Student: The target is a gp53-like domain-containing protein from Escherichia coli, possibly just one domain of it, and the binder is a 64-residue minibinder.

Target: MELIFLMYQPTRNALQLGTAATRDVGADNASKLLDLDSFRSMMSGNGYIYIPCIATTGNPVKLMLQWGTVATQKGADAGYALPFAFPYAGLFATGNRGTSGYNAAMNVRIASRTHISIQNWSPSGEGTEDCCFIALGY

Starting design: DDVVREIIRDGVDIIKDLKKQKRASREQIEAIIRNTIDTIEEVTGSTTPTTITALLEEVEEVLQ

A model of the two together, with the target as the first chain:
Amino acid sequence: MELIFLMYQPTRNALQLGTAATRDVGADNASKLLDLDSFRSMMSGNGYIYIPCIATTGNPVKLMLQWGTVATQKGADAGYALPFAFPYAGLFATGNRGTSGYNAAMNVRIASRTHISIQNWSPSGEGTEDCCFIALGY
Amino acid sequence: DDVVREIIRDGVDIIKDLKKQKRASREQIEAIIRNTIDTIEEVTGSTTPTTITALLEEVEEVLQ
Repeated sequence: MELIFLMYQPTRNALQLGTAATRDVGADNASKLLDLDSFRSMMSGNGYIYIPCIATTGNPVKLMLQWGTVATQKGADAGYALPFAFPYAGLFATGNRGTSGYNAAMNVRIASRTHISIQNWSPSGEGTEDCCFIALGY
Repeated sequence: DDVVREIIRDGVDIIKDLKKQKRASREQIEAIIRNTIDTIEEVTGSTTPTTITALLEEVEEVLQ
């Protein structure tokens, strides 16, 4: 009895299945189904996830969300490497001081597909302060 | 290809910078390598064994 439901086209019609049963798998075309391989990720202190999307142009694109900690120079406004390069561009970044104690302002923004800029408002001095960040790009 | 060389350089430079900060774990380095290869394929449409070998050789030099 269960094997009858595995007959391909007539069984799909009898079960009122949508077009999903005949679509290819992949993230490179809007008509394809996604699978877990489309959502590559690294779940670590410096990590990322790719999120497959369709742009307003109708073209497939992957949003990359990445996060981590950067050791920033006290009292400086400088560029720091992201733990991962965005394939095309950075869009947005935010972050805060990543250690307890005084709340020093961290001005965080995208500099390029490989760097963020961080102004560390801590007083100048030896050593660094951690800035925890989240960055979006593609 | 100039685009491929630039992508490789960017990935290798990130590994180099993380190593200077003593924040380059094996897991992080492997993830950067994968992301670099995926970026080459996304931007140029393909990757080759020669390209992958070139990337791995540059990473090995940085890790020495």

How does the binder sit?

Tutor: Two helices lie against the target. From helix 1, D10 forms a salt bridge with target R113, and I14 rests on target P83, F84 and A85. From helix 2, A31, I32 and N35 gather around target F84, while E42 and V43 meet target Y88. R23 reaches out from the connecting loop. All structures and outcomes here come from a structural model, so they are plausible predictions that no experiment has checked.

Student: Binder E42 touches target Y88 and hydrogen-bonds to it through the backbone. What does E42Y do?

Tutor: Computed binding goes up sharply, and this mutant becomes the reference, the design on which further substitutions are made and judged. The tyrosine lies among target Y50, K62, P87 and Y88 and hydrogen-bonds to the K62 backbone, so its ring probably fills space that glutamate leaves open. Elsewhere, binder E6 and E41 gain salt bridges, while N35 loses its hydrogen bonds to the target.

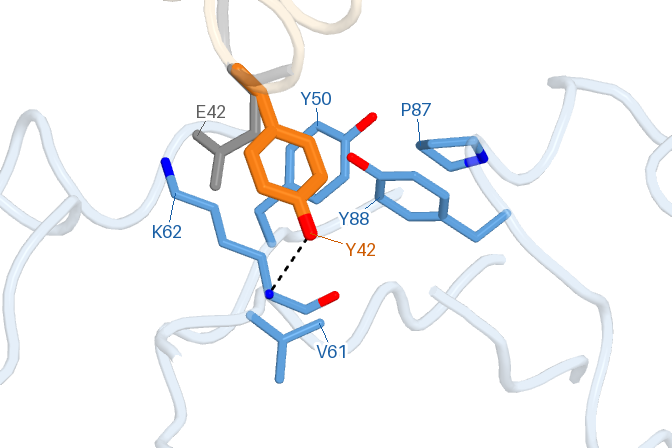
E42Y near target Y50, K62, P87 and Y88 (blue), with the old side chain gray, the new one orange and the old binder laid onto the new pose. These views use one predicted model apiece and draw its polar contacts as dashes; the discussion ignores those that don't recur across predictions.

Student: Binder Q28 hydrogen-bonds to the backbone of target P83. What about Q28F?

Tutor: Predicted affinity is lower. The ring contacts target N46, P83 and F84, but that apparently does not repay the lost hydrogen bond.

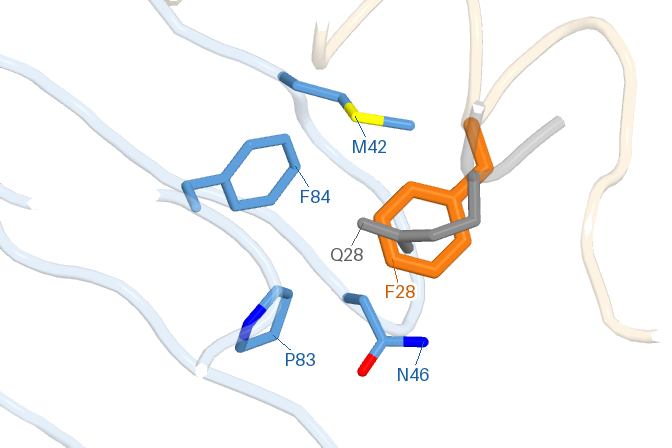
Q28F beside target M42, N46, P83 and F84.

Student: Binder I32 leans on target F84. How does I32M fare?

Tutor: Computed binding goes down. Methionine also touches F84, so the contacts offer no explanation; its more flexible chain may cost more to hold still.

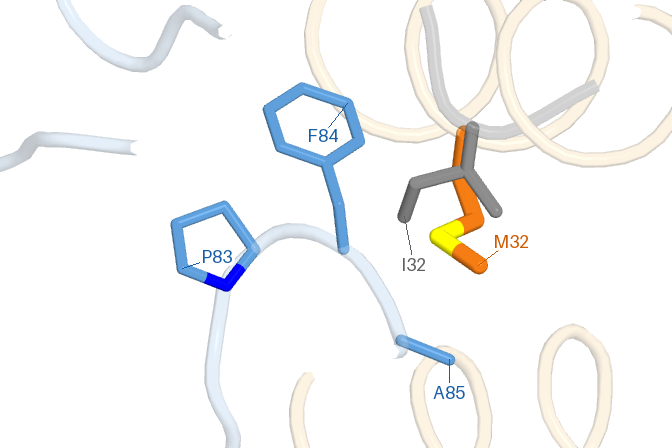
I32M with target P83, F84 and A85.

Student: In the reference, binder R23 lies against target V70 and hydrogen-bonds to the backbone of target A81. And R23Q?

Tutor: That mutant has lower predicted affinity. Glutamine only grazes target A71, and is probably too short to reach arginine's partners.

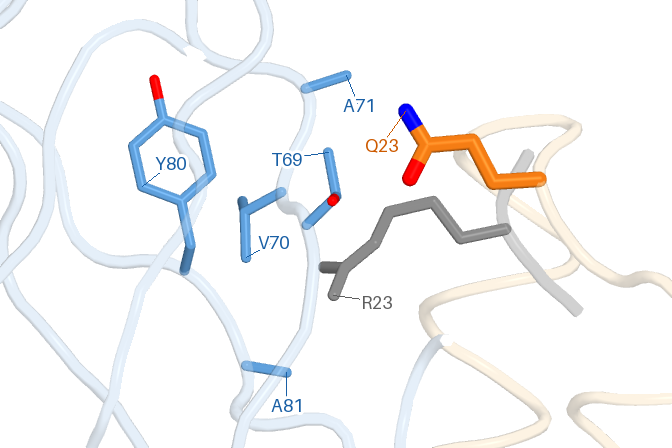
R23Q near target V70, A71 and A81.

Student: Binder I14 nestles among target P83, F84, A85 and T114. What happens with I14H?

Tutor: Computed binding goes down a long way. Histidine keeps F84 and hydrogen-bonds to the backbone of target L82, but loses the other contacts. This largely nonpolar patch seems to suit a branched hydrocarbon better than a flat, polar ring.

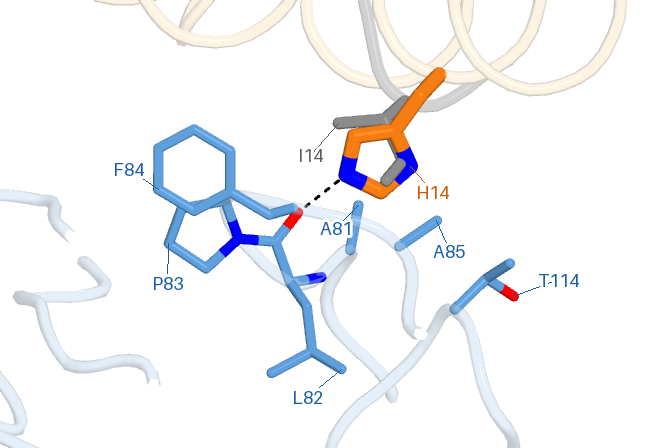
I14H among target L82, P83, F84, A85 and T114.

Student: What does R23F do to the loop, where arginine meets target V70 and A81?

Tutor: Predicted affinity is much lower, and the binder can no longer be placed reliably. Phenylalanine has neither arginine's charge nor its side-chain hydrogen-bond donors, which may be why.

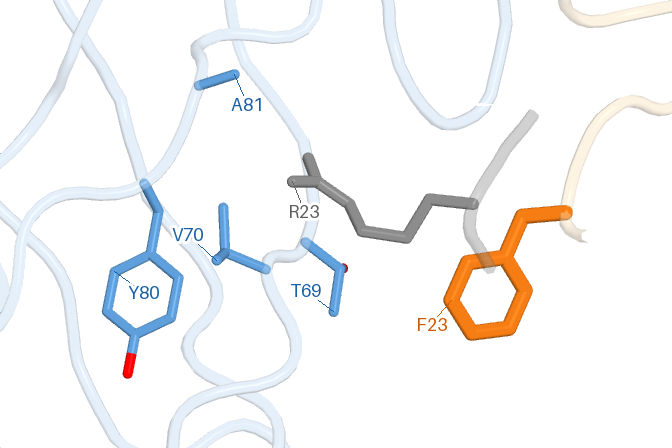
R23F with target T69, V70, Y80 and A81.

Student: And R23M, replacing that same arginine with a flexible chain?

Tutor: Computed binding goes down steeply. Methionine finds no lasting contact with the target, suggesting that flexibility is of little use here without a polar tip.

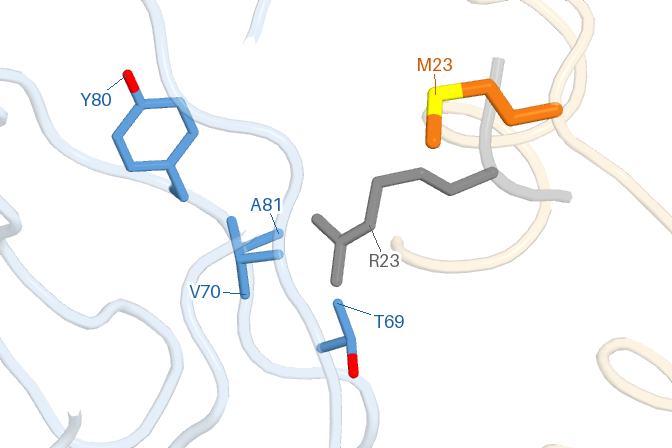
R23M beside target T69, V70, Y80 and A81.

Student: Binder E41 has a salt bridge with target R40. What comes of E41Q?

Tutor: The result is lower predicted affinity. Glutamine makes no consistent target contact. Since it is about the size of glutamate, the missing charge is the likely cause.

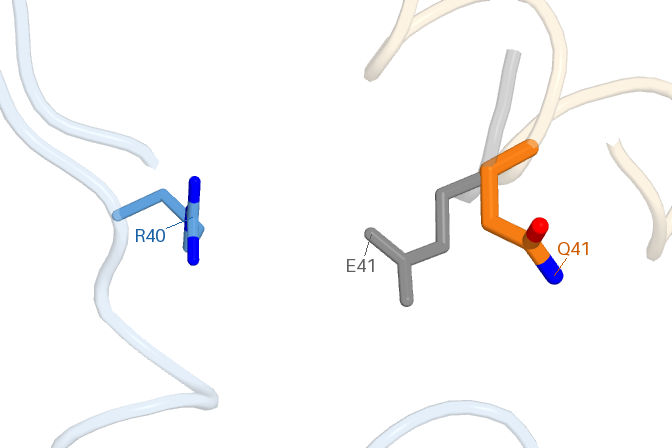
E41Q with target R40.

Student: Binder D10 pairs with target R113 and touches target A85 and T114. How about D10Y?

Tutor: Predicted affinity is far lower, with no dependable pose to inspect. Tyrosine cannot form the salt bridge, which may help hold helix 1 in place.

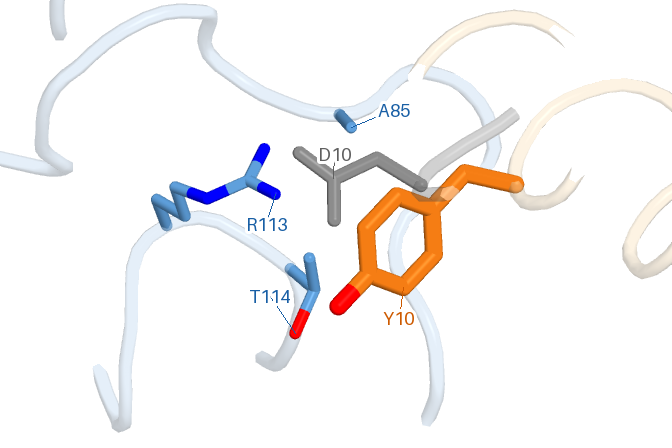
D10Y near target A85, R113 and T114.

Student: Binder L18, in helix 1, just brushes target A81. What does L18P do?

Tutor: Computed binding goes down greatly, and the binder's placement becomes uncertain. So light a contact hardly explains that. Proline lacks the backbone NH used in helical hydrogen bonds, so it probably disturbs the helix itself.

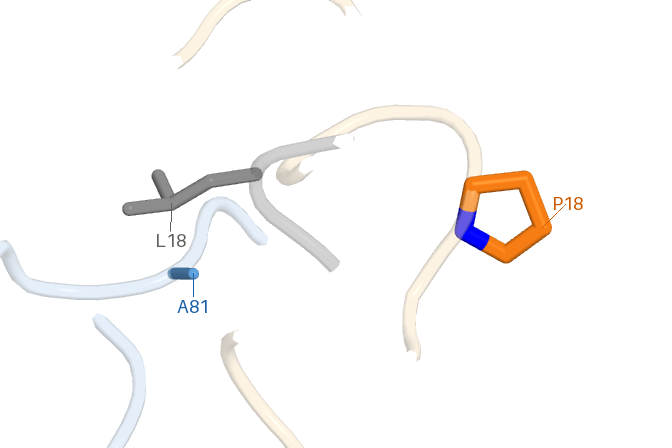
L18P near target A81, with the mutant laid onto the earlier design's pose.

Student: What if R23Y replaces the arginine that contacts target V70 and A81?

Tutor: Predicted affinity is much lower, and no trustworthy arrangement emerges. A hydroxyl on a rigid ring is apparently no stand-in for a charged group on a long chain.

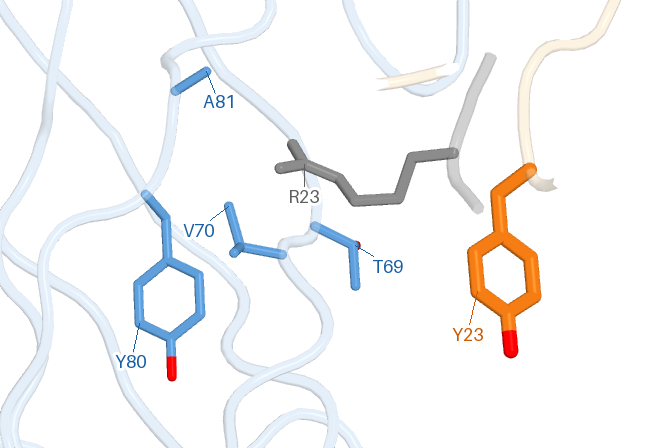
R23Y with target T69, V70, Y80 and A81.

Student: Binder N35 now touches target Y48 and F84. How does N35L turn out?

Tutor: Computed binding goes down heavily. Leucine keeps both contacts and adds target Y50, but the binder shifts: its A31 leaves target F84, and its E41 parts from target R40. The branched, nonpolar side chain may fit only by displacing the helix.

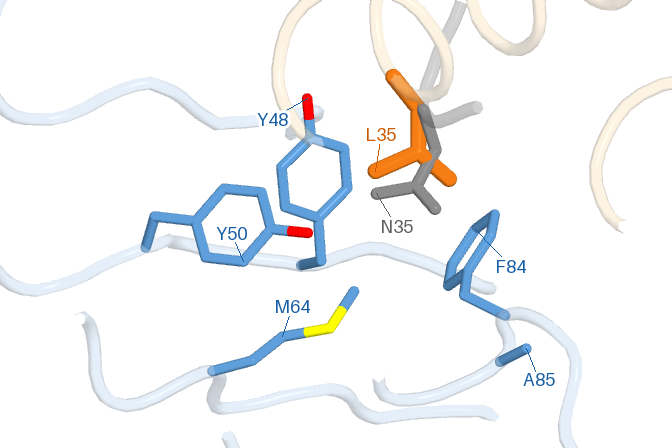
N35L among target Y48, Y50, M64 and F84.

Student: And N35H, at that same spot against target Y48 and F84?

Tutor: Predicted affinity is higher, so the reference now carries E42Y and N35H. Histidine retains both contacts, reaches target M64 and hydrogen-bonds to target Y50. It probably suits this aromatic pocket by offering both a flat face and a polar edge.

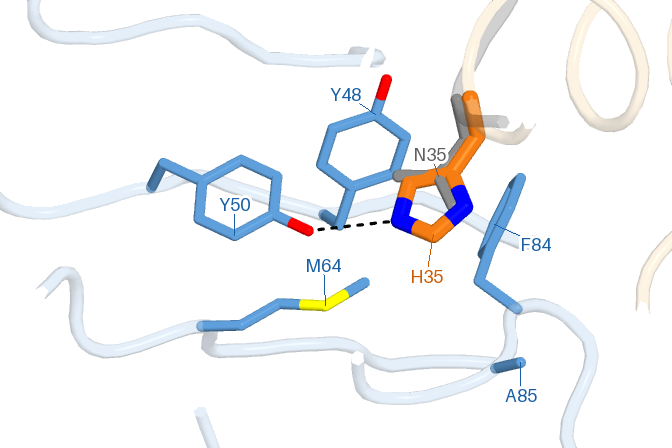
N35H among target Y48, Y50, M64 and F84.

Student: In this reference, binder R23 forms a salt bridge with target D130. What does R23Y do here?

Tutor: Computed binding goes down. Tyrosine settles on no target residue, and losing the charge pair is a plausible reason.

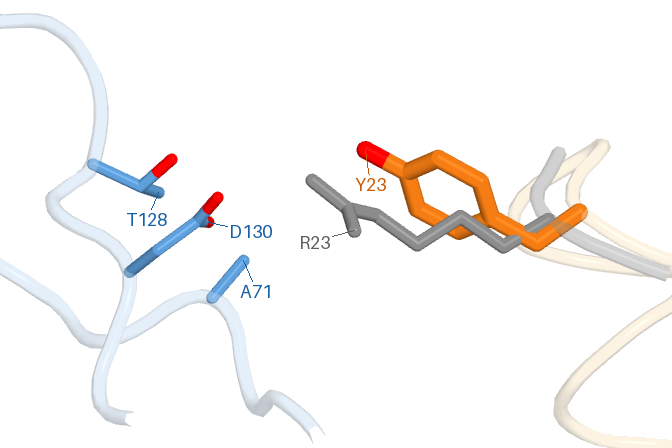
R23Y near target A71, T128 and D130.

Student: Binder H35 contacts target Y48, Y50, M64 and F84. What about H35E?

Tutor: This mutant's predicted affinity is far lower, and its pose is unresolved. Burying a negative charge among aromatic rings and a methionine is likely to be costly.

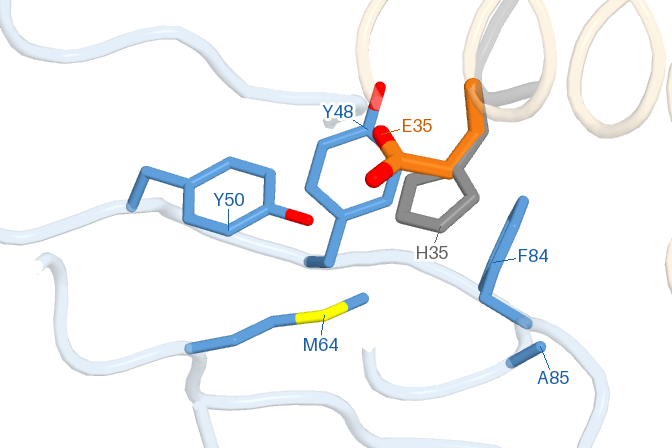
H35E near target Y48, Y50, M64 and F84, with the mutant laid onto the earlier design's pose.

Student: Binder V43 rests against target Y88. What follows from V43E?

Tutor: Computed binding goes down sharply. Glutamate still touches Y88 and even hydrogen-bonds to it, but neighbouring binder Y42 loses its hold on target P87 and Y88 and its bond to the target K62 backbone. The new interaction seems to come at the tyrosine's expense.

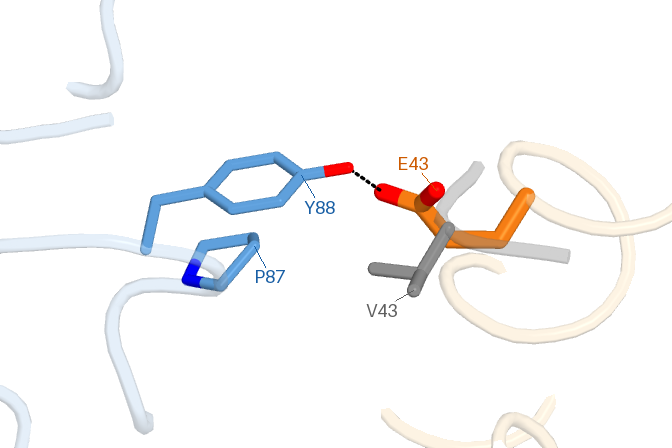
V43E beside target P87 and Y88.

Student: Binder D10 still touches target A85 and pairs with target R113. How does D10I fare?

Tutor: Predicted affinity is much lower, with no convincing placement of the binder. Aromatic and aliphatic replacements both do badly, which points to the lost negative charge.

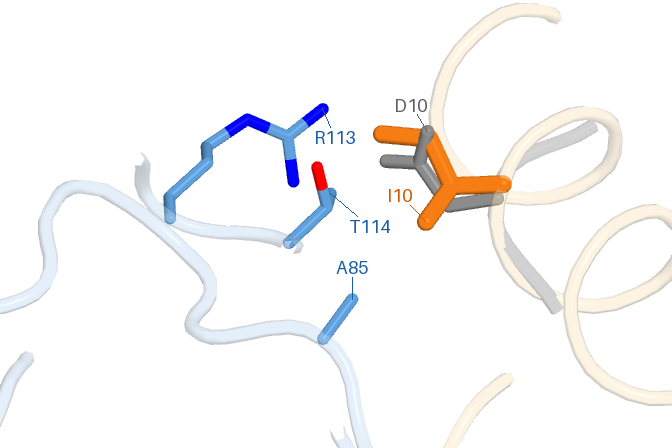
D10I near target A85, R113 and T114, with the mutant laid onto the earlier design's pose.

Student: Binder I32 still sits on target F84. What does I32N do?

Tutor: Computed binding goes up greatly, and I32N joins the reference. Asparagine keeps the F84 contact and adds a hydrogen bond to the backbone of target P83. It probably satisfies a carbonyl that neither isoleucine nor methionine can, and the gain comes despite a lost salt bridge between binder D38 and target R40.

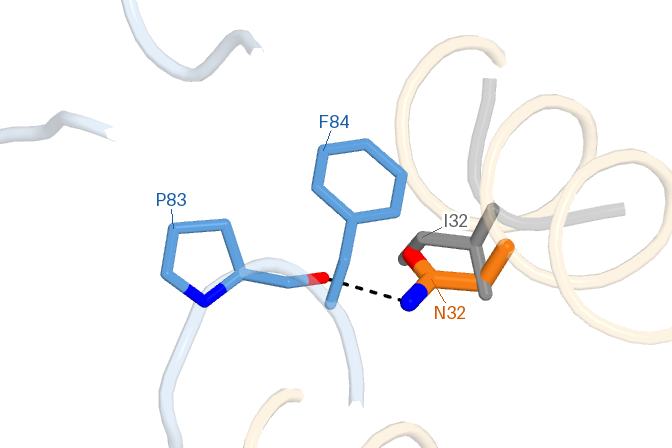
I32N with target P83 and F84.

Student: Binder R23 is now back against target V70, bonded to the backbone of target A81. What about R23K?

Tutor: Predicted affinity is lower. Lysine bonds to the backbone of target T69 instead, and helix 1's contacts rearrange, with binder D17 losing a hydrogen bond to target H115. Positive charge alone seems insufficient; arginine's reach and broad hydrogen-bonding tip probably matter too.

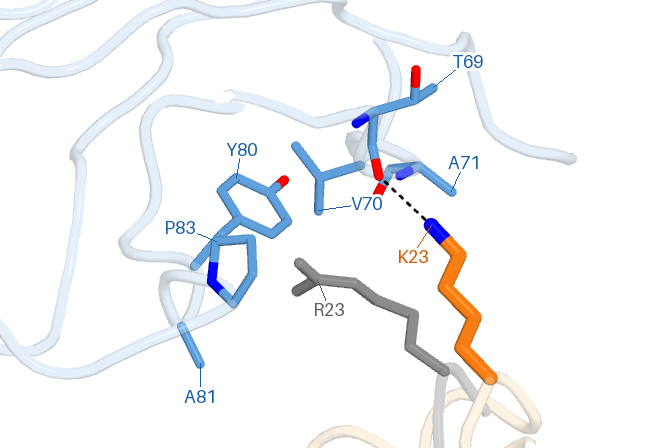
R23K near target T69, V70 and A81.

Student: Which design comes out best overall?

Tutor: The one carrying E42Y, N35H and I32N. Its predicted affinity is far higher than the starting design's, and its interface is modelled with confidence.

Final design: DDVVREIIRDGVDIIKDLKKQKRASREQIEANIRHTIDTIEYVTGSTTPTTITALLEEVEEVLQ

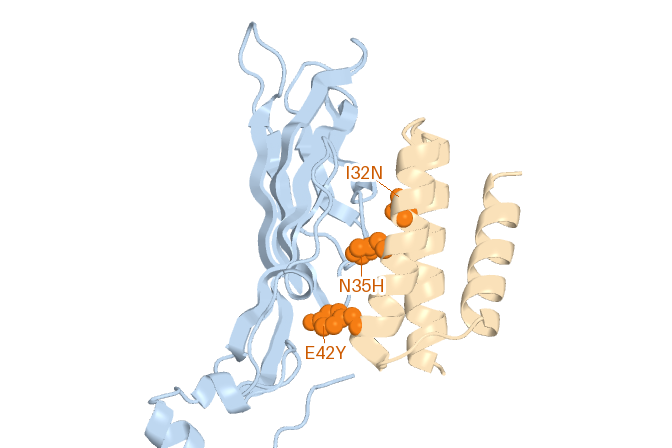
The final complex, with the target pale blue, the binder pale orange and the side chains that differ from the start as orange spheres.

Student: So what does this target want from a binder?

Tutor: The predictions favor covering the target loop around F84 and the nearby tyrosines with side chains that both pack and hydrogen-bond. On binder helix 2, that means tyrosine at 42 against target K62, P87 and Y88, histidine at 35 bonding to target Y50, and amides at 28 and 32 for the target P83 backbone. They also favor keeping the binder's nonpolar I14 and V43, an acidic side chain at 10 facing target R113, and arginine at 23, which outdoes every replacement tried. Glutamate is preferred to glutamine at binder position 41, although its salt bridge is absent from the final interface.

They argue against proline within helix 1, negative charge at binder positions 35 and 43, and purely nonpolar replacements at 28 and 35. An added contact is not enough: in Q28F, I14H, N35L and V43E, new contacts come at the cost of existing ones, and computed binding goes down.